The target is a virion structural protein. The site a nanobody is modelled against is a face of beta strands, partly hydrophobic and partly charged, bordered by loops.

Target sequence: MTPYDAFQDWLASILGEGYQYSRGMWVDHPSLDSAFIAAIQQTGGPPTQVDIRRLRFKVILLGPKGVRKHVVDVGNSIETLAQAALGDSVPCGAASVRAIGAPIGPGYTTENRAWYSLDLEVLY

Starting nanobody: EVQLVESGGGVVQPGGSLRLSCAASGFTKPIDEMYWYRQAAGIERELIASILYRGVTDYVDSVKGRFTISRDNSENTMYLQMNSLRAEDTGLYYCAAEVLNIDGGITLESYWGQGTLVTVSS

Here is the predicted structure of the unmutated complex.
């Protein structure tokens, strides 16, 4: 299990059912029109040397296309994630997880998906 | 054309201060996060500080309390105020940036500057 896989499993344990998970770069298409999406992007700067003991992930939660009212649901989900990052559980094999700042949002994509994001650091 | 240009490097004595600047030009979208890296001779480049678009900062332990990262989003410029400089701070300092786009999917693009030299010597 990679650190990325462990992080995704941890995130899924917090968010519960209802999100489709998207890994890294992601291209929208019609089969996702009604989906809530949890996108996980590894961040923390351009790689010149990867510090495998300190990884940073940006979680971006998005609602369905064309339905801006789901901003409340997505906002509640990102706040639940922010609260979970205060330290009760961690990704498998991690020593800790922490949020880097507060959630960012709300925002709306050109497809009218409501979104929030949160940056997290995972120490191993 | 997208560019990051560092400036403000120079020679300074131990205990002194320098302020580095990174001017970003050619970007059509907000820069999600900006970074300072440094590279000493014979060592791999290391991240030392980061700052998100909304101003949240993070630092490696070796520079906490001595260095301050800041950014001016209206001028697309990032700064590193370096105080209480030590010989081990000598190196080439690089600016880096990440641009996140979430329209039509998710992409993350990364950019580097060319570096500015800081020499701390007595």
């Amino acid at each position: 299990m990679t650190p990325y896989d462990a992080f995704q499993d941890w995130l899924a344990s917090i968010l519960g059912e209802g999100y489709q998970y998207s890994r890294g770069m992601w291209v929208d298409h019609p089969s996702l029109d009604s989906a809530f999406i949890a996108a996980i992007q590894q961040t923390g700067g351009p790689p010149t040397q990867v510090d495998i003991r300190r990884l940073r992930f940006k979680v971006i939660l998005l609602g369905p296309k064309g339905v801006r009212k789901h901003v409340v649901d997505v906002g509640n989900s990102i706040e639940t994630l922010a609260q979970a990052a205060l330290g009760d559980s961690v990704p498998c094999g991690a020593a800790s997880v922490r949020a880097i700042g507060a959630p960012i949002g709300p925002g709306y994509t050109t497809e009218n998906r409501a979104w929030y994001s949160l940056d997290l650091e995972v120490l191993y | 054309e997208v560019q990051l240009v560092e400036s403000g490097g120079g020679v300074v004595q131990p205990g002194g201060s320098l302020r580095l600047s990174c001017a970003a030009s050619g970007f059509t979208k907000p820069i999600d996060e900006m970074y300072w890296y440094r590279q000493a001779a014979g060592i791999e480049r290391e991240l030392i500080a980061s700052i998100l678009y909304r101003g949240v900062t993070d630092y490696v332990d070796s520079v906490k309390g001595r260095f301050t990262i800041s950014r001016d989003n209206s001028e697309n410029t990032m700064y590193l105020q370096m105080n209480s400089l030590r010989a081990e701070d000598t190196g080439l300092y690089y600016c880096a940036a990440e641009v996140l786009n979430i329209d039509g999917g998710i992409t993350l693009e990364s950019y580097w500057g060319q570096g500015t030299l800081v020499t701390v010597s007595s």

All structures and binding effects here are computed, not measured. Numbering runs sequentially along each chain, not by an antibody scheme. Substitutions are always in the nanobody, and each trial is compared with the reference, the best design so far.

Problem: CDR1 Pro30 has no steady partner, CDR2 Arg54 touches target Ile104, and CDR3 Ser110 touches target Pro46. What does P30R/R54N/S110F do?

Solution: The predicted effect is positive, and all three carry forward. Arg30 grazes target Trp115, Asn54 keeps target Ile104, and Phe110 covers target Gly45, Pro46 and Pro47. Aromatic rings suit proline, though no substitution is isolated.

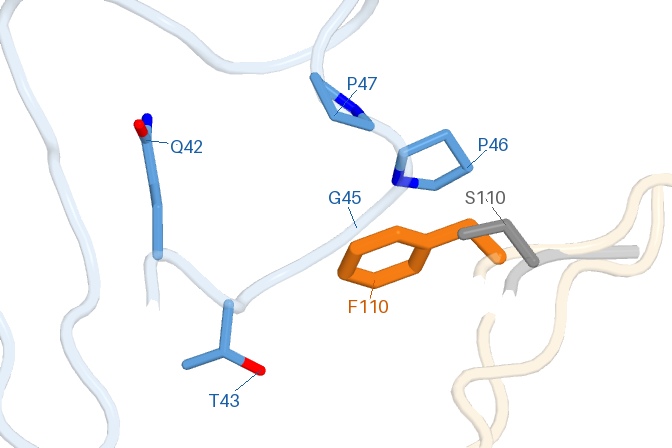
S110F near target Gly45, Pro46 and Pro47, with the old side chain gray, the new orange and the target blue. Only one of the repeated predictions is pictured each time, with dashes for its possible hydrogen bonds; the description keeps to bonds found in a majority of the models.

Problem: Glu33 pairs with target Arg56, Tyr35 hydrogen-bonds to target Gly45, and Thr107 and Leu108 touch target Met25 and Gln41. How does E33T/Y35Q/T107V/L108Y fare?

Solution: The predicted effect is strongly negative, with no reliable placement. Losing CDR1's polar contacts may contribute.

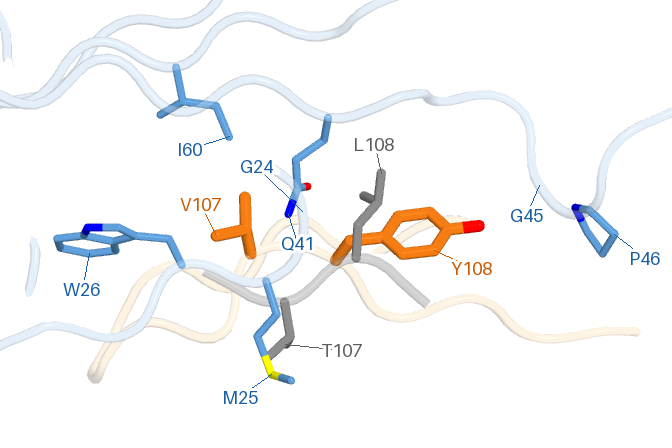
L108Y/T107V near target Met25 and Gln41.

Problem: Tyr35 lies against target Gly44 and Gly45, Ser50 grazes target Arg56, and Asn54 touches target Ile104. What about Y35Q/S50Q/N54V?

Solution: The prediction is negative. Gln50 hydrogen-bonds to target Gly44, but Gln35 lacks a steady partner and Val54 only skims the surface. The nanobody shifts and its Glu33 loses the salt bridge, perhaps outweighing the gains.

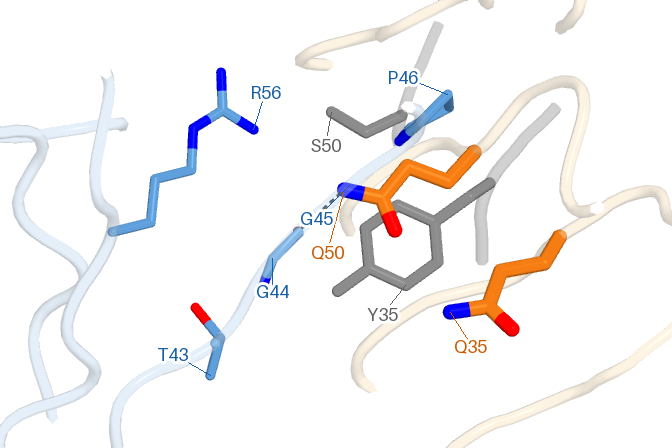
Y35Q/S50Q near target Gly44, Gly45 and Arg56.

Problem: CDR3 Gly105 brushes target Trp26, Val27 and Asp28. What follows from G105D?

Solution: A negative effect is predicted. Asp105 touches target Val27 and bonds to the backbone of target Asp28, while nanobody Tyr35 loses target Gly45. Placing two acidic residues together may be costly.

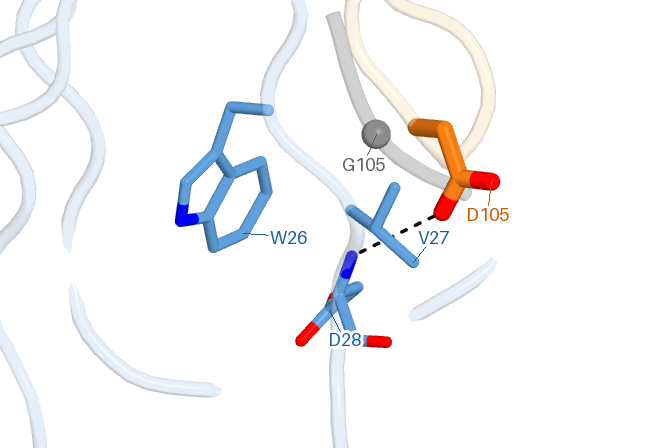
G105D near target Trp26, Val27 and Asp28.

Problem: Leu52 grazes target Ile100, Ile102 touches target Thr109 and Trp115, Gly104 bonds to target Asp28 and Glu111, and Gly105 brushes target Val27. What does L52I/I102V/G104H/G105L do?

Solution: Its predicted effect is positive, making it the reference. Ile52 rests on target Ile100, Val102 on target Ile60, Leu62 and Trp115, and Leu105 on target Val27. His104 keeps both bonding partners. Better hydrophobic packing is plausible, but the credit cannot be divided.

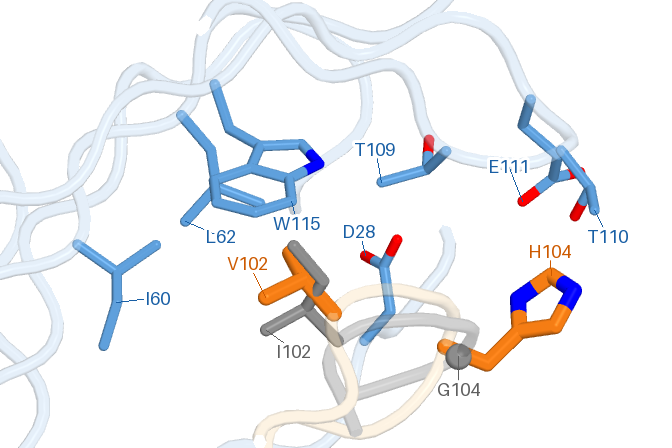
G104H/I102V near target Asp28, Ile60, Glu111 and Trp115.

Problem: Asn54 now skims target Ile100, Gly101, Ala102 and Ile104. How does N54G fare?

Solution: The predicted effect is neutral, so the reference stays. Gly54 has no steady contact, suggesting that asparagine's light touches add little.

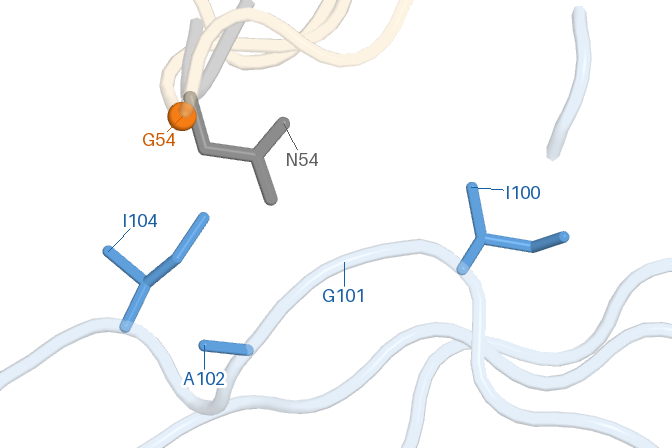
N54G near target Ile100 and Ile104.

Problem: CDR2 Asp58 pairs with target Arg54, Val102 meets target Ile60, Leu62 and Trp115, and Leu105 meets target Val27. What about D58Y/V102Y/L105M?

Solution: The prediction is strongly negative, and no dependable complex emerges. A lost salt bridge or crowding at position 102 could be responsible.

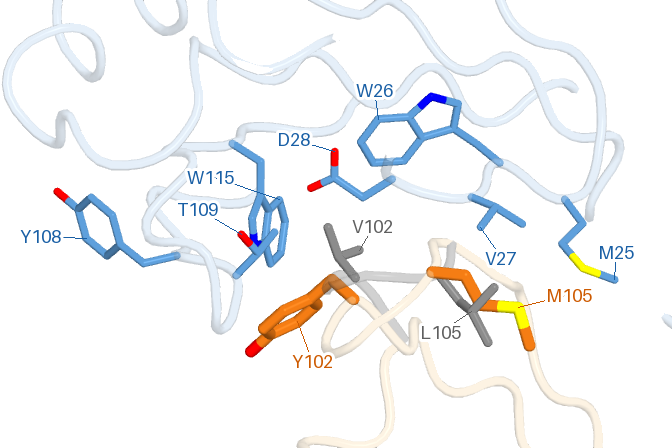
V102Y/L105M near target Val27 and Trp115.

Problem: CDR3 Ile106 touches target Trp26 and Leu62, pairing backbones with the former. What does I106L do?

Solution: A large negative effect is predicted. Leu106 keeps target Trp26, trades target Leu62 for Ile60 and bonds to target Gln41, while nanobody Glu98, Val102 and Asp103 lose contacts. Moving the side chain's branch point seems to unsettle the loop.

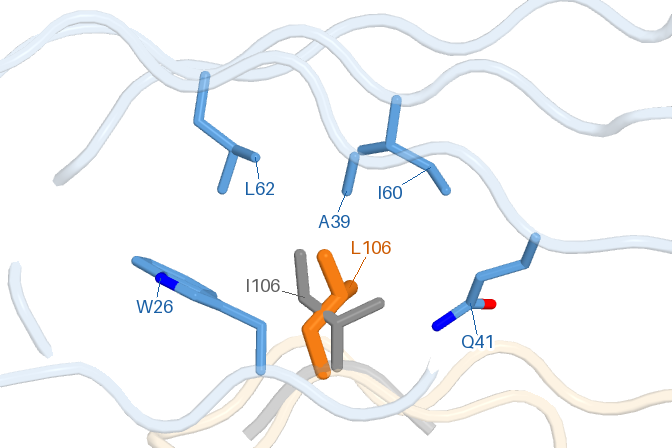
I106L near target Trp26, Ile60 and Leu62.

Problem: CDR3 Leu100 lies against target Lys58 and Trp115. What follows from L100V?

Solution: The prediction is essentially unchanged, and leucine stays. Val100 retains only target Lys58, so reaching the tryptophan from here appears dispensable.

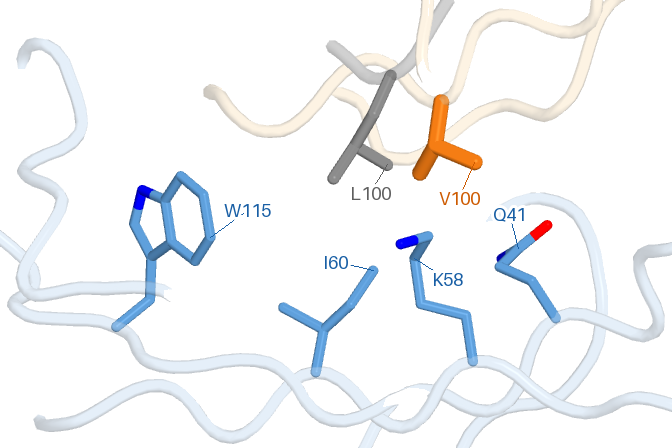
L100V near target Lys58 and Trp115.

Problem: Arg30 grazes target Trp115, Val102 meets target Ile60, Leu62 and Trp115, and Ile106 holds target Trp26 and Leu62. How does R30P/V102I/I106V fare?

Solution: The predicted effect is strongly negative. Pro30 has no steady partner, and Ile102 keeps only target Trp115. Val106 touches target Ala39, Ile60 and Leu62 but loses target Trp26. This fits a need for isoleucine's shape at 106, without isolating it.

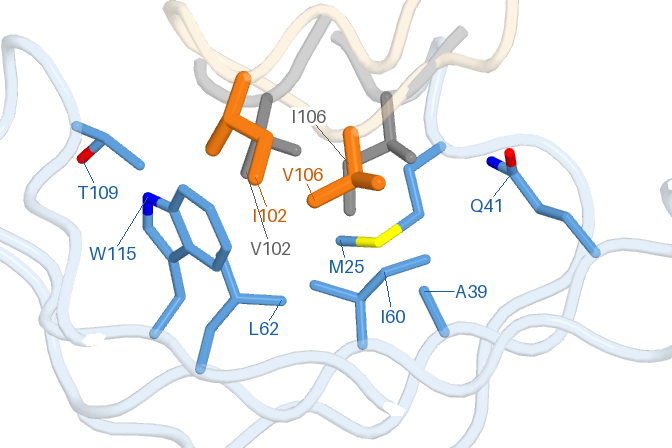
I106V/V102I near target Ile60, Leu62 and Trp115.

Problem: CDR1 Lys29 has no lasting target contact. What does K29F do?

Solution: A positive effect is predicted, and Phe29 joins the reference. It settles against target Trp115, probably burying aromatic surface that a flexible, charged lysine leaves uncovered.

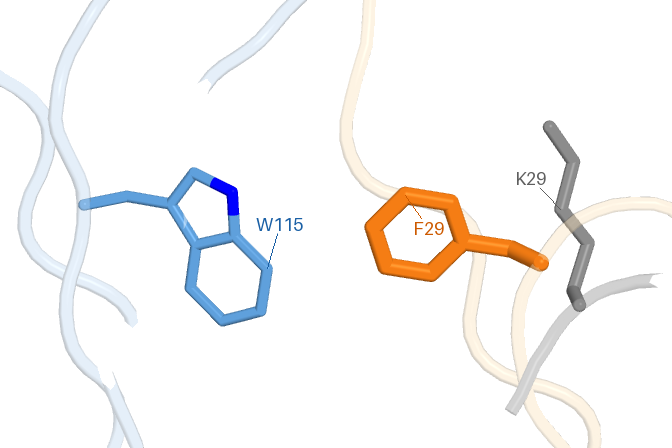
K29F near target Trp115.

Problem: Arg30 grazes target Trp115, Glu33 pairs with target Arg56, and Leu100 touches target Lys58. What about R30N/E33R/L100A?

Solution: The prediction is strongly negative, leaving the nanobody's position uncertain. Arg33 would plausibly repel target Arg56, though the other substitutions may contribute.

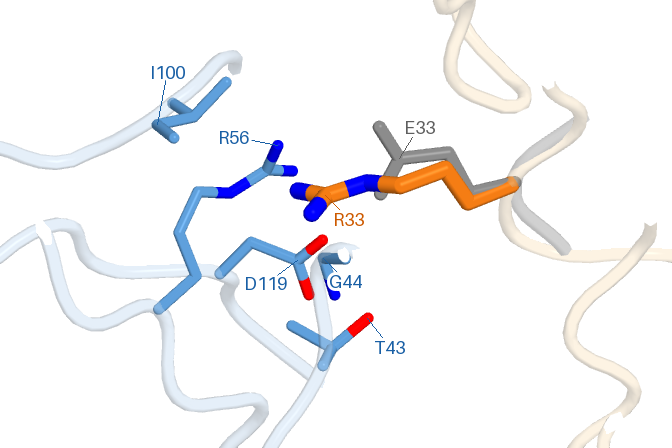
E33R, overlaid on the reference's pose, near target Arg56 and Asp119.

Problem: Val102 sits against target Ile60 and Trp115. What follows from V102Y alone?

Solution: The predicted effect is strongly negative, with no trustworthy placement. Tyrosine is probably too bulky for a spot that accepts valine or isoleucine.

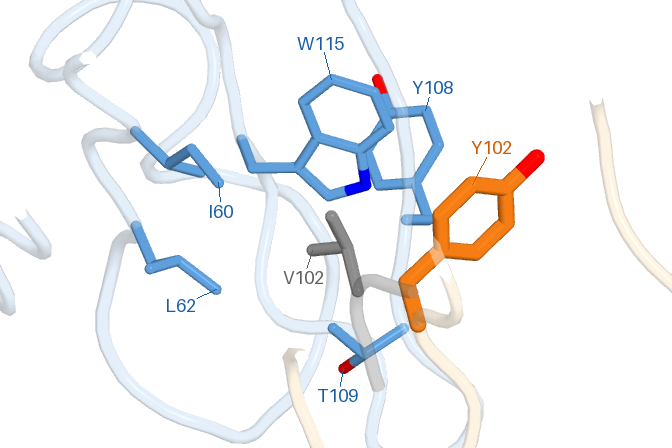
V102Y near target Ile60, Leu62 and Trp115.

Problem: CDR3 Glu98 hydrogen-bonds to target Thr43 and the backbone of target Gly44 and Gly45. How does E98P fare?

Solution: A large negative effect is predicted, and the complex cannot be modelled reliably. Proline cannot supply glutamate's bonds and may also distort the base of CDR3.

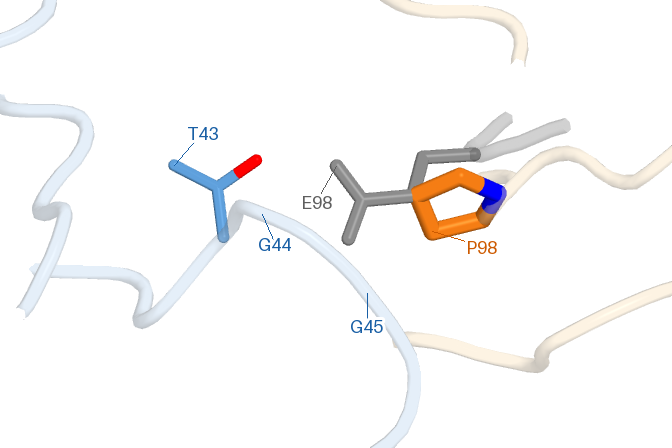
E98P, overlaid on the reference's pose, near target Thr43, Gly44 and Gly45.

Problem: Asn54 brushes target Ile100, Gly101 and Ala102. What does N54G do in the current reference?

Solution: The predicted effect is positive, and Gly54 is kept. It merely grazes target Ile104, so contacts do not explain the gain. The same substitution is neutral without nanobody Phe29, so context may matter.

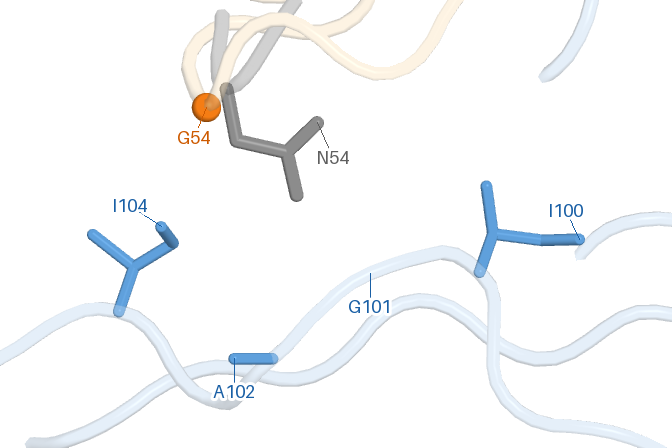
N54G near target Ile100, Gly101, Ala102 and Ile104.

Problem: CDR1 Asp32 pairs with target Lys58, Glu98 bonds to target Thr43 through Gly45, and Phe110 covers target Gly45 and Pro46. What about D32Y/E98T/F110S?

Solution: The prediction is strongly negative, and the nanobody shifts. Tyr32 hydrogen-bonds to target Lys58 and Asp119, but Thr98 only brushes target Gly45 and Ser110 has no steady partner. Losing both the salt bridge and the hold on this loop is a likely cause.

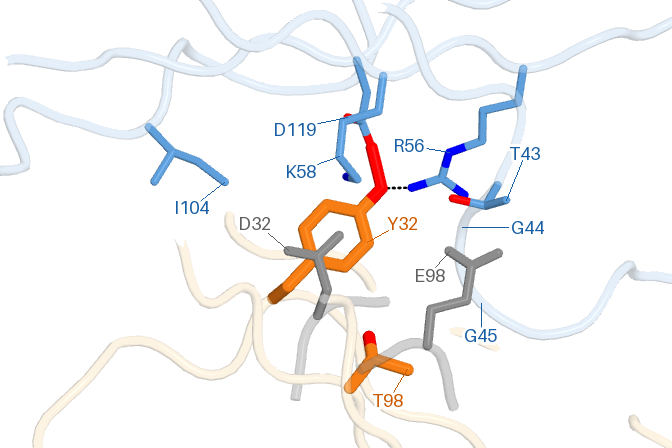
D32Y/E98T near target Gly45, Lys58 and Asp119.

The best design carries K29F/P30R/L52I/R54G/I102V/G104H/G105L/S110F. Its interface is confidently modelled, and the predicted effect relative to the start is strongly positive.

Final nanobody: EVQLVESGGGVVQPGGSLRLSCAASGFTFRIDEMYWYRQAAGIERELIASIIYGGVTDYVDSVKGRFTISRDNSENTMYLQMNSLRAEDTGLYYCAAEVLNVDHLITLEFYWGQGTLVTVSS

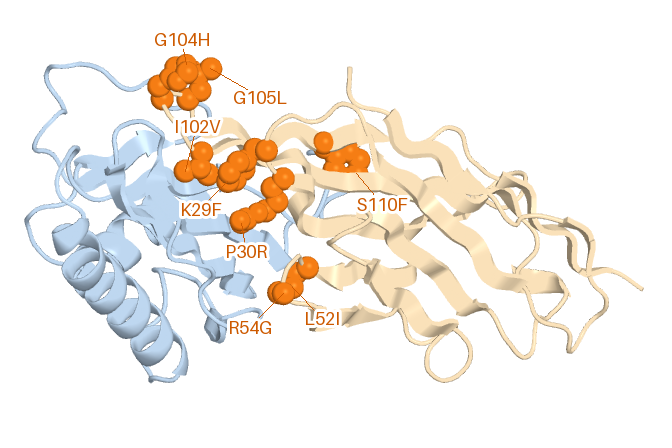
The whole final complex, with the target pale blue, the nanobody pale orange and side chains that differ from the start as orange spheres.

The predictions favor a binder whose CDR3 fits the target's hydrophobic patch closely: a small Val102 against target Ile60 and Trp115, and Ile106 against target Trp26 and Leu62, with positions 104 and 106 pairing backbones with the target. They also favor acidic Asp32 and Glu33 opposite target Lys58 and Arg56, and hydrogen bonds from Tyr35 and Glu98 to the target's Gly44 and Gly45.

Around this core, aromatic Phe29 on target Trp115 improves predicted binding by itself, while hydrophobic Ile52, Leu105 and Phe110 have support only in combinations. Positions 54 and 100 tolerate smaller side chains. The predictions argue against a bulky ring at 102, aspartate at 105, proline at 98 and even a conservative replacement of Ile106, and every combination that replaces a salt-bridging acid fares poorly.